The surface that the binder covers on its target, a DUF3471 domain-containing protein from Chryseobacterium, spans a largely hydrophobic helical stretch and a neighboring patch of strands and loops, where polar and nonpolar side chains mix. The binder is a three-helix minibinder of 63 residues. All structures and binding effects described here are computed estimates that await experimental confirmation.

Target sequence: MKNKLKPFTLLFLLASFFNLQSCDQMIDEIHKNKEEQNYVSPYRGKYTGTYTGDSTGELIINVSEKGSIEITRTSLNFSESYYTGFINASLNTTNKAPSGFMLIGNLNSKMGTWEMGSSKGNWTVKKN

Starting binder sequence: QSLKEMILELFKGRSEDEAEQIMNEAIDAFLKKYGQSPKTQEKLDAFLEILRDAYFEWLEELQ

The predicted pose of the binder on its target:
Amino acid sequence: MKNKLKPFTLLFLLASFFNLQSCDQMIDEIHKNKEEQNYVSPYRGKYTGTYTGDSTGELIINVSEKGSIEITRTSLNFSESYYTGFINASLNTTNKAPSGFMLIGNLNSKMGTWEMGSSKGNWTVKKN
Amino acid sequence: QSLKEMILELFKGRSEDEAEQIMNEAIDAFLKKYGQSPKTQEKLDAFLEILRDAYFEWLEELQ
Repeated sequence: MKNKLKPFTLLFLLASFFNLQSCDQMIDEIHKNKEEQNYVSPYRGKYTGTYTGDSTGELIINVSEKGSIEITRTSLNFSESYYTGFINASLNTTNKAPSGFMLIGNLNSKMGTWEMGSSKGNWTVKKN
Repeated sequence: QSLKEMILELFKGRSEDEAEQIMNEAIDAFLKKYGQSPKTQEKLDAFLEILRDAYFEWLEELQ
């Protein structure tokens, strides 16, 4: 039975699309589509908390109306951000911060693990 | 062919679980290409709007 959808054909189609489309074309496509996009992510908002473990700091997670996510960590004299997204609350793990910092988890539980190279630990946030 | 129509074609013949996996793979592909670009969040928002619109349109047709 076909329970996995990782055929090279699917990846080829997506890669070909991104090679043929520009960000301007994507924005123009939004303007051409009807305003059927009344969707607002139930996860929209600001979340604050901490990460702990091999390193410690503060977290800010901002979720846009459409479900894109900005993750910011801050410690003493250091701050960095990266962007990711989701369809169903689970944080996508393809992207990471310049340091390699990346959250793994979901916004229903508002907790999970983080990784940064060989460093790791846990995180937790609350929705404000 | 529009981005929405291309995405709808990816959903054809799939279950809801498969369609969710396709959407996650699409986000992966987007982030690999654009995740370190300026205005990544604005671009991702635009992409998510199209992706979700296609998904819900596909769900309506399936039912």

Each mutant is made from, and compared with, the current lead, which at first is the starting binder.

## Mutant 1: E25W+I50N

Introducing E25W+I50N lowers the binder's predicted affinity. In the lead, E25 on helix 2 grazes target L5 and L10, while I50 on helix 3 packs against target I30. The mutant has no reliable pose, so either the bulky tryptophan or the loss of a hydrophobic partner for I30 could be responsible.

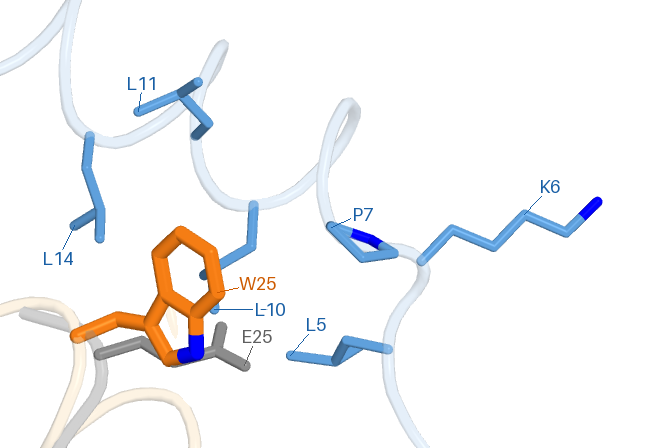
E25W near target L5 and L10, with the old side chain gray, the new one orange and target residues blue. Dashes in these pictures mark polar contacts in a single prediction; the description keeps to bonds found in a majority of the models.

## Mutant 2: M6K+L44V

Carrying M6K+L44V, the binder is expected to attach less firmly. Its M6 on helix 1 rests on target F17, and its L44 on helix 3 meets target S68 and T84. A charge at the first site or a shorter side chain at the second could spoil this packing, but the mutant cannot be placed with confidence.

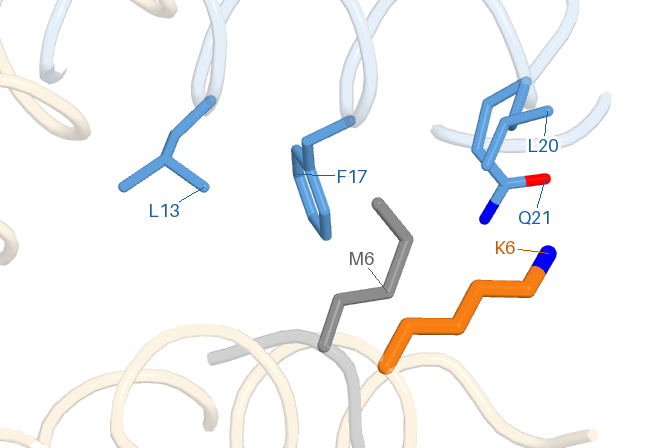
M6K beside target L13, F17 and L20.

## Mutant 3: Q36N+A46L

All told, the Q36N+A46L variant binds more strongly in the model and becomes the current lead. In the loop between helices 2 and 3, N36 keeps the glutamine's hydrogen bond to target N95, adds one to the backbone of target Y83 and packs against target Y82. On helix 3, leucine packs against target I27 and I30, which alanine only brushes. Either the better-placed amide or the added hydrophobic surface may explain the gain.

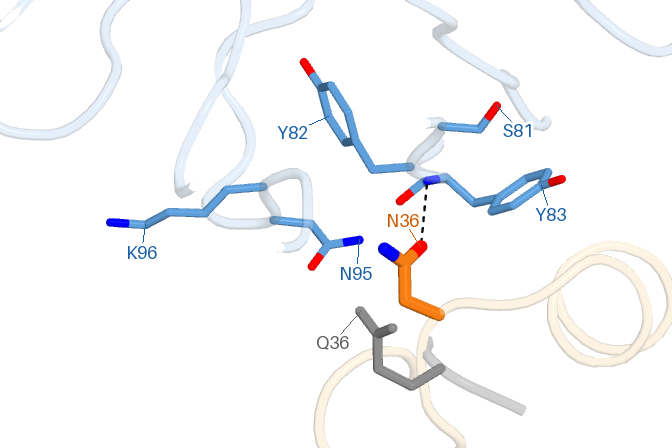
Q36N among target Y82, Y83, N95 and K96.

## Mutant 4: S37L

S37L yields a binder predicted to grip far less firmly than the current lead. The loop serine hardly touches target Y83, yet leucine leaves no dependable pose. Serine may instead matter for the binder's own shape, perhaps by capping the start of helix 3.

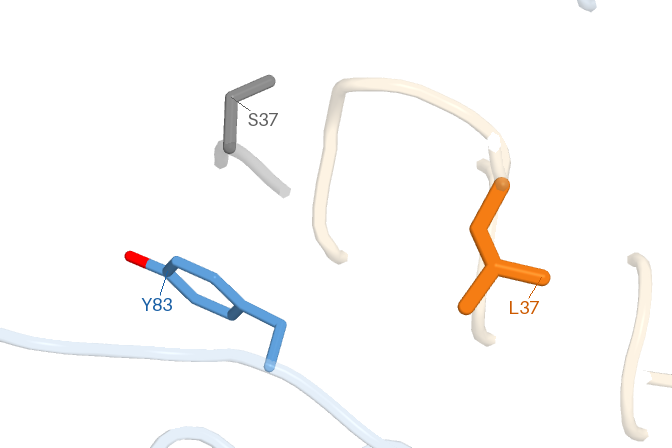
S37L near target Y83, with the mutant laid onto the earlier design's pose.

## Mutant 5: L46G+E49D

L46G+E49D seems to help predicted binding, and both substitutions are carried forward. Glycine gives up the leucine's packing against target I27 and I30, so that contact appears dispensable. One turn along helix 3, D49 preserves the salt bridge to target K66 and trades contact with target I30 for Q37. The shorter acid may suit this polar site, though its effect is not isolated.

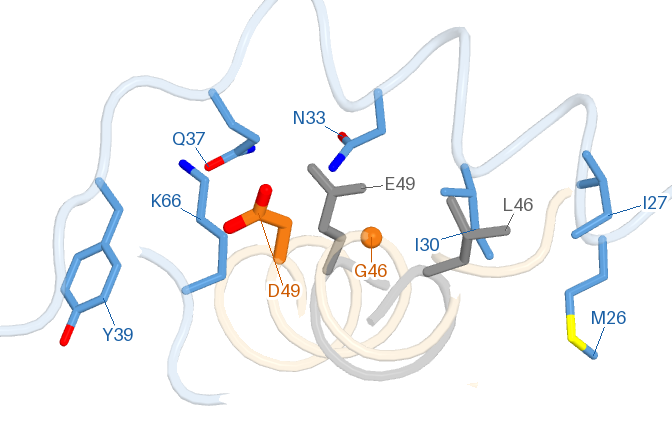
L46G+E49D facing target I27, I30, Q37 and K66.

## Mutant 6: Q41A

Introducing Q41A raises the predicted affinity, giving a new lead. The glutamine on helix 3 hydrogen-bonds to target S68 and packs against S68 and Y83. Alanine still meets Y83 and bonds to S68 through its own backbone, while binder I27 gains packing against target F86 and I87. The smaller side chain may let the binder settle more closely.

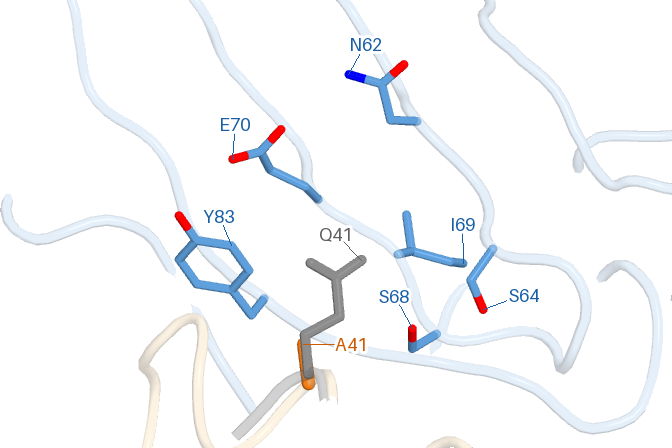
Q41A beside target S68 and Y83.

## Mutant 7: L10M+E42P

Carrying L10M+E42P, the binder is predicted to attach less firmly. Position 10 on helix 1 shifts its packing from target L13 to L14, while position 42 only skims target K34 with either residue. Binder I27 also loses target I87. Proline lacks a backbone amide hydrogen and may distort helix 3, although the pair does not separate the causes.

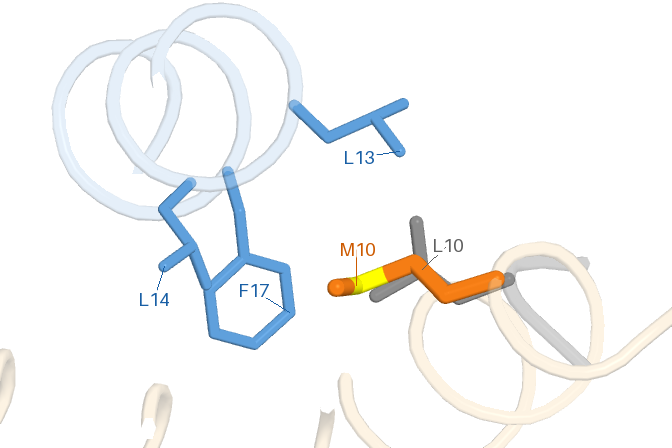
L10M near target L13, L14 and F17.

## Mutant 8: Y34I+L48I

The Y34I+L48I variant binds far more weakly in the model. Y34 on helix 2 packs against target C23 and M26, whereas isoleucine makes no lasting contact. On helix 3, I48 meets target S68 in place of the leucine's G67 and I87. Both replacements are hydrophobic, which suggests that reach and shape matter at one or both sites.

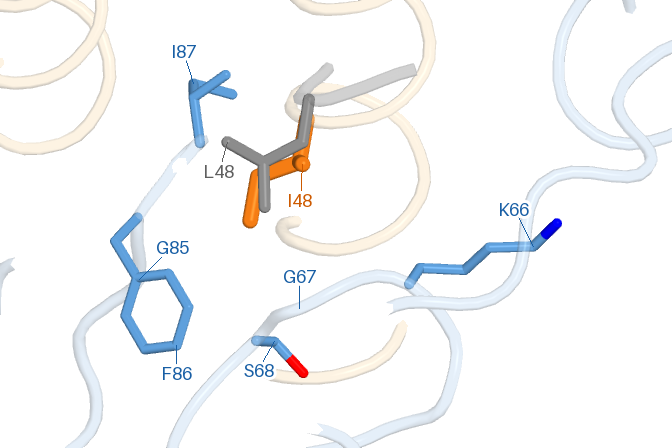
L48I beside target G67, S68 and I87.

## Mutant 9: Q21E+D28A

Q21E+D28A yields a firmer predicted grip and becomes the current lead. Both substitutions, on helix 2, remove contacts: position 21 leaves target L10, and position 28 loses hydrogen bonds to target N92 and T94. However, binder I27 and L31 now pack against N92, and the backbone of binder G35 bonds to target N95. Removing a partly buried charge at 28 may permit this fit, but neither substitution is tested alone.

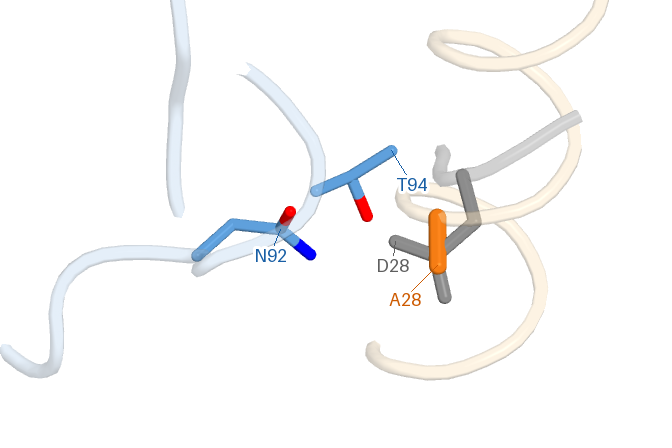
D28A next to target N92 and T94.

## Mutant 10: L3M

L3M seems not to matter for predicted binding, and the lead stays. On helix 1, methionine reproduces the leucine's packing against target F17, M26 and E29, along with the backbone hydrogen bond to E29. Either hydrophobic side chain apparently fills this site.

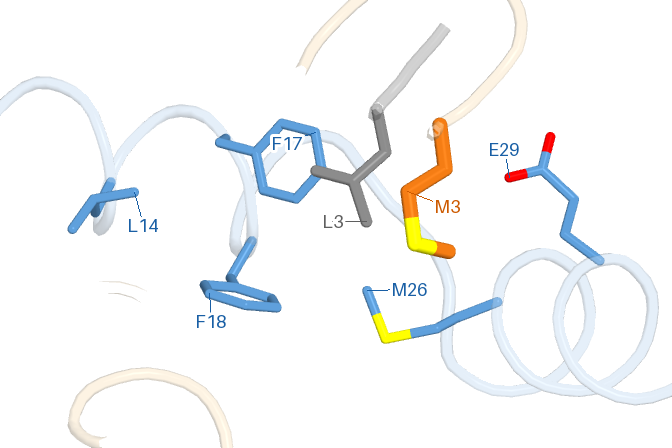
L3M against target F17, M26 and E29.

## Mutant 11: D49Y+I50L

Introducing D49Y+I50L lowers the computed affinity. Tyrosine packs against target I30 and Q37 but forfeits the salt bridge to target K66. Next to it, leucine retains I30 and loses target N33. The missing charge pair is a plausible cause, though the altered shape at 50 may contribute.

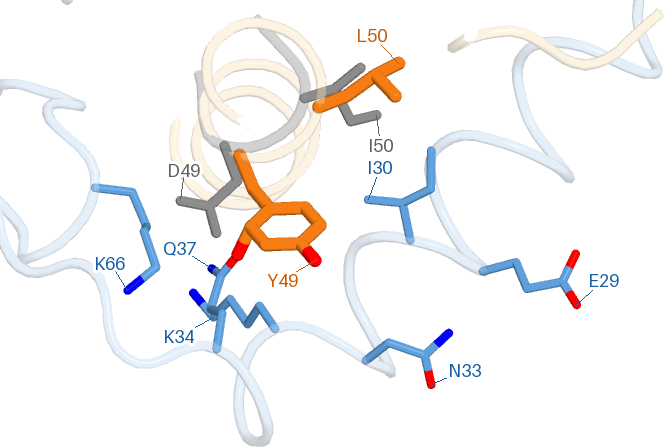
D49Y+I50L facing target I30, N33, Q37 and K66.

## Mutant 12: P38K

Carrying P38K, the binder is expected to attach about as firmly, and the lead is unchanged. At the start of helix 3, lysine packs against target Y83 as proline does, presumably through its aliphatic portion. Binder G35 loses its bond to target N95 at no evident cost.

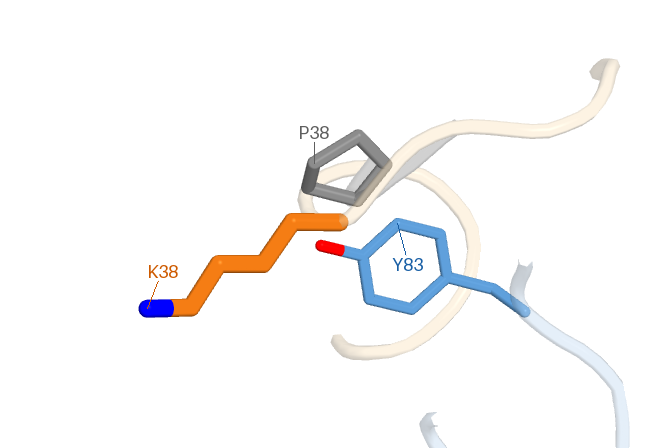
P38K against target Y83.

## Mutant 13: L3M+E20Q

All told, the L3M+E20Q variant binds no differently in the model and is not adopted. M3 again matches the leucine's contacts. On helix 2, glutamine keeps the glutamate's hydrogen bond to target N88, suggesting that this interaction needs no charge.

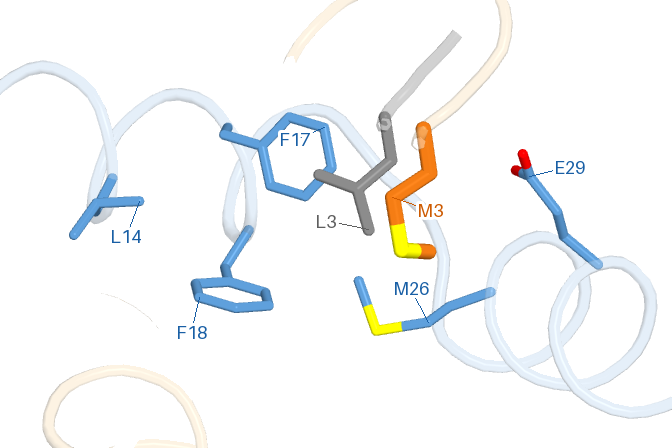
L3M near target F17, F18, M26 and E29.

## Mutant 14: M23I

M23I yields a binder predicted to grip less firmly. Both residues pack against target I87 from helix 2, but with isoleucine, binder I27 loses target F86 and I87, and binder E20 loses its bond to target N88. The rigid, β-branched side chain probably shifts the helix on this loop, where flexible methionine can adapt.

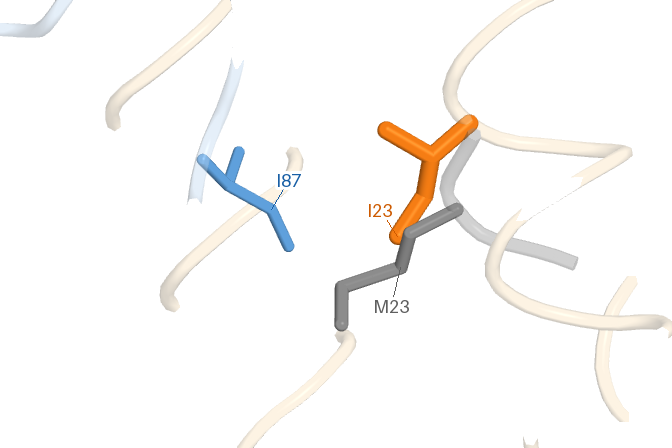
M23I against target I87.

## Mutant 15: L3M+K43L

L3M+K43L appears neutral for predicted binding, so the lead stands. M3 behaves as before, and leucine on helix 3 packs against target I30, which lysine scarcely reaches. Extra hydrophobic contact here brings no clear benefit.

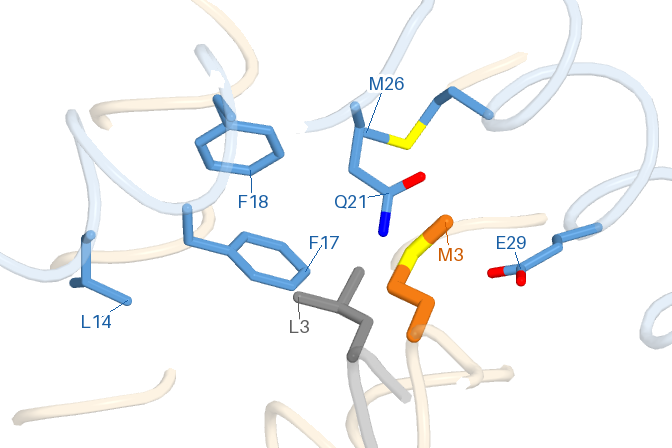
L3M with target L14, F17, M26 and E29.

## Mutant 16: A28Y+I50V

Introducing A28Y+I50V sharply lowers the predicted affinity. Tyrosine packs against target T94, which alanine only grazes, but binder I27 loses target F86, I87 and N92. Valine at 50 gives up target I30 and only brushes N33. The ring may push helix 2 away, the valine may be too short, or both.

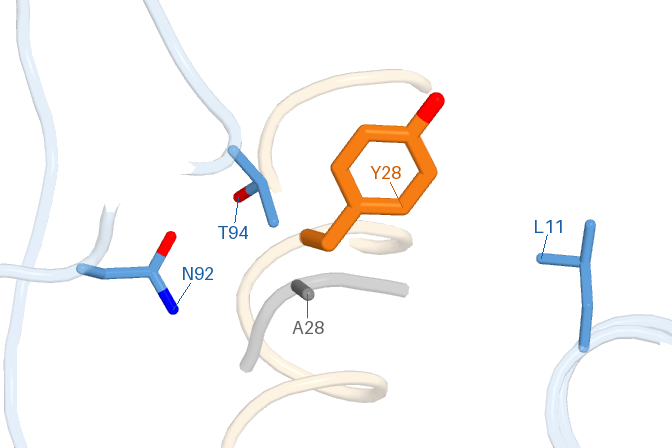
A28Y near target N92 and T94.

## Mutant 17: S37T

Carrying S37T, the binder is expected to attach far less firmly. Threonine, like serine, makes only glancing contact with target Y83, so the contacts do not explain the drop. Since threonine keeps a hydroxyl and leucine also fares badly, this loop position may simply lack room for a larger, branched side chain.

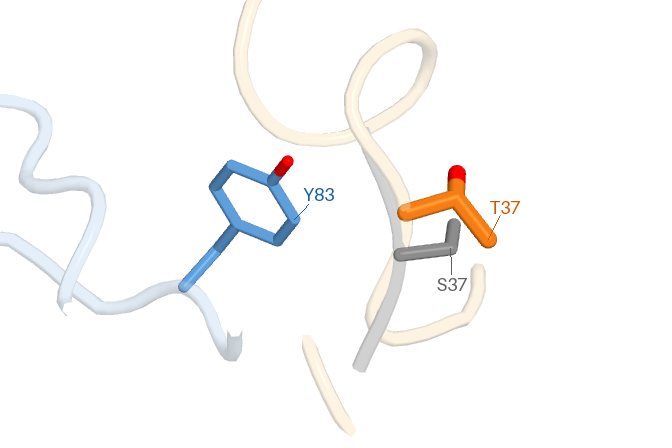
S37T near target Y83.

## Mutant 18: L3M+L10M

The L3M+L10M variant binds about as strongly as the current lead in the model and does not replace it. M3 preserves its usual contacts, while M10 packs against target L14 and F17, where leucine just skims L14. This tolerance points to proline as the likelier problem in L10M+E42P, although the lead differs between the two mutants.

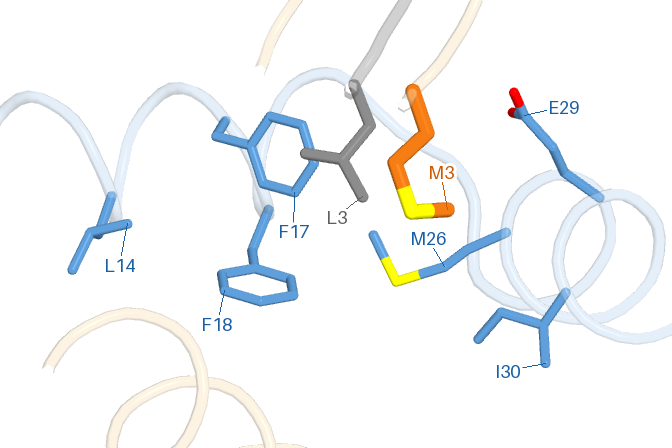
L3M beside target L14, F17, M26 and E29.

## The resulting design and its interface

The best design overall is mutant 9, which carries Q21E+D28A+Q36N+Q41A+L46G+E49D. Its modelled interface is confident, and its predicted binding is far better than that of the starting binder.

Final binder sequence: QSLKEMILELFKGRSEDEAEEIMNEAIAAFLKKYGNSPKTAEKLDGFLDILRDAYFEWLEELQ

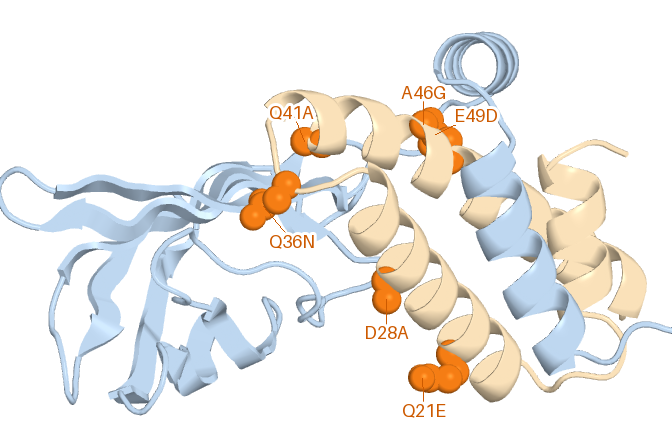
The final complex, with the target pale blue, the binder pale orange and side chains that differ from the start as orange spheres.

On the target's helical stretch, the predictions favor hydrophobic cover for F17, F18, M26 and I30, supplied by binder L3, M6, F30, Y34, F47 and I50. Methionine serves as well as leucine at binder positions 3 and 10. Every mutant altering I50 fares worse, though each carries a second substitution. Around target F86 and I87, the favored packing comes from binder M23, I27, L48 and L51, with methionine preferred to isoleucine at 23.

The polar contacts call for an acid at binder position 49 facing target K66, D45 bonding to target S64 and S68, and R52 reaching the target backbone at K66, F86 and I87. The best design also places a short amide at 36, against the backbone of target Y83 and K96, and small residues at 28, 41 and 46, of which only alanine at 41 is shown to help on its own.

Above all, the predictions favor keeping serine at binder position 37. With less certainty, since the evidence comes from pairs, they argue against lysine at 6, bulky rings at 25 or 28, proline at 42, loss of the acid at 49, and β-branched replacements for Y34, L44 or L48.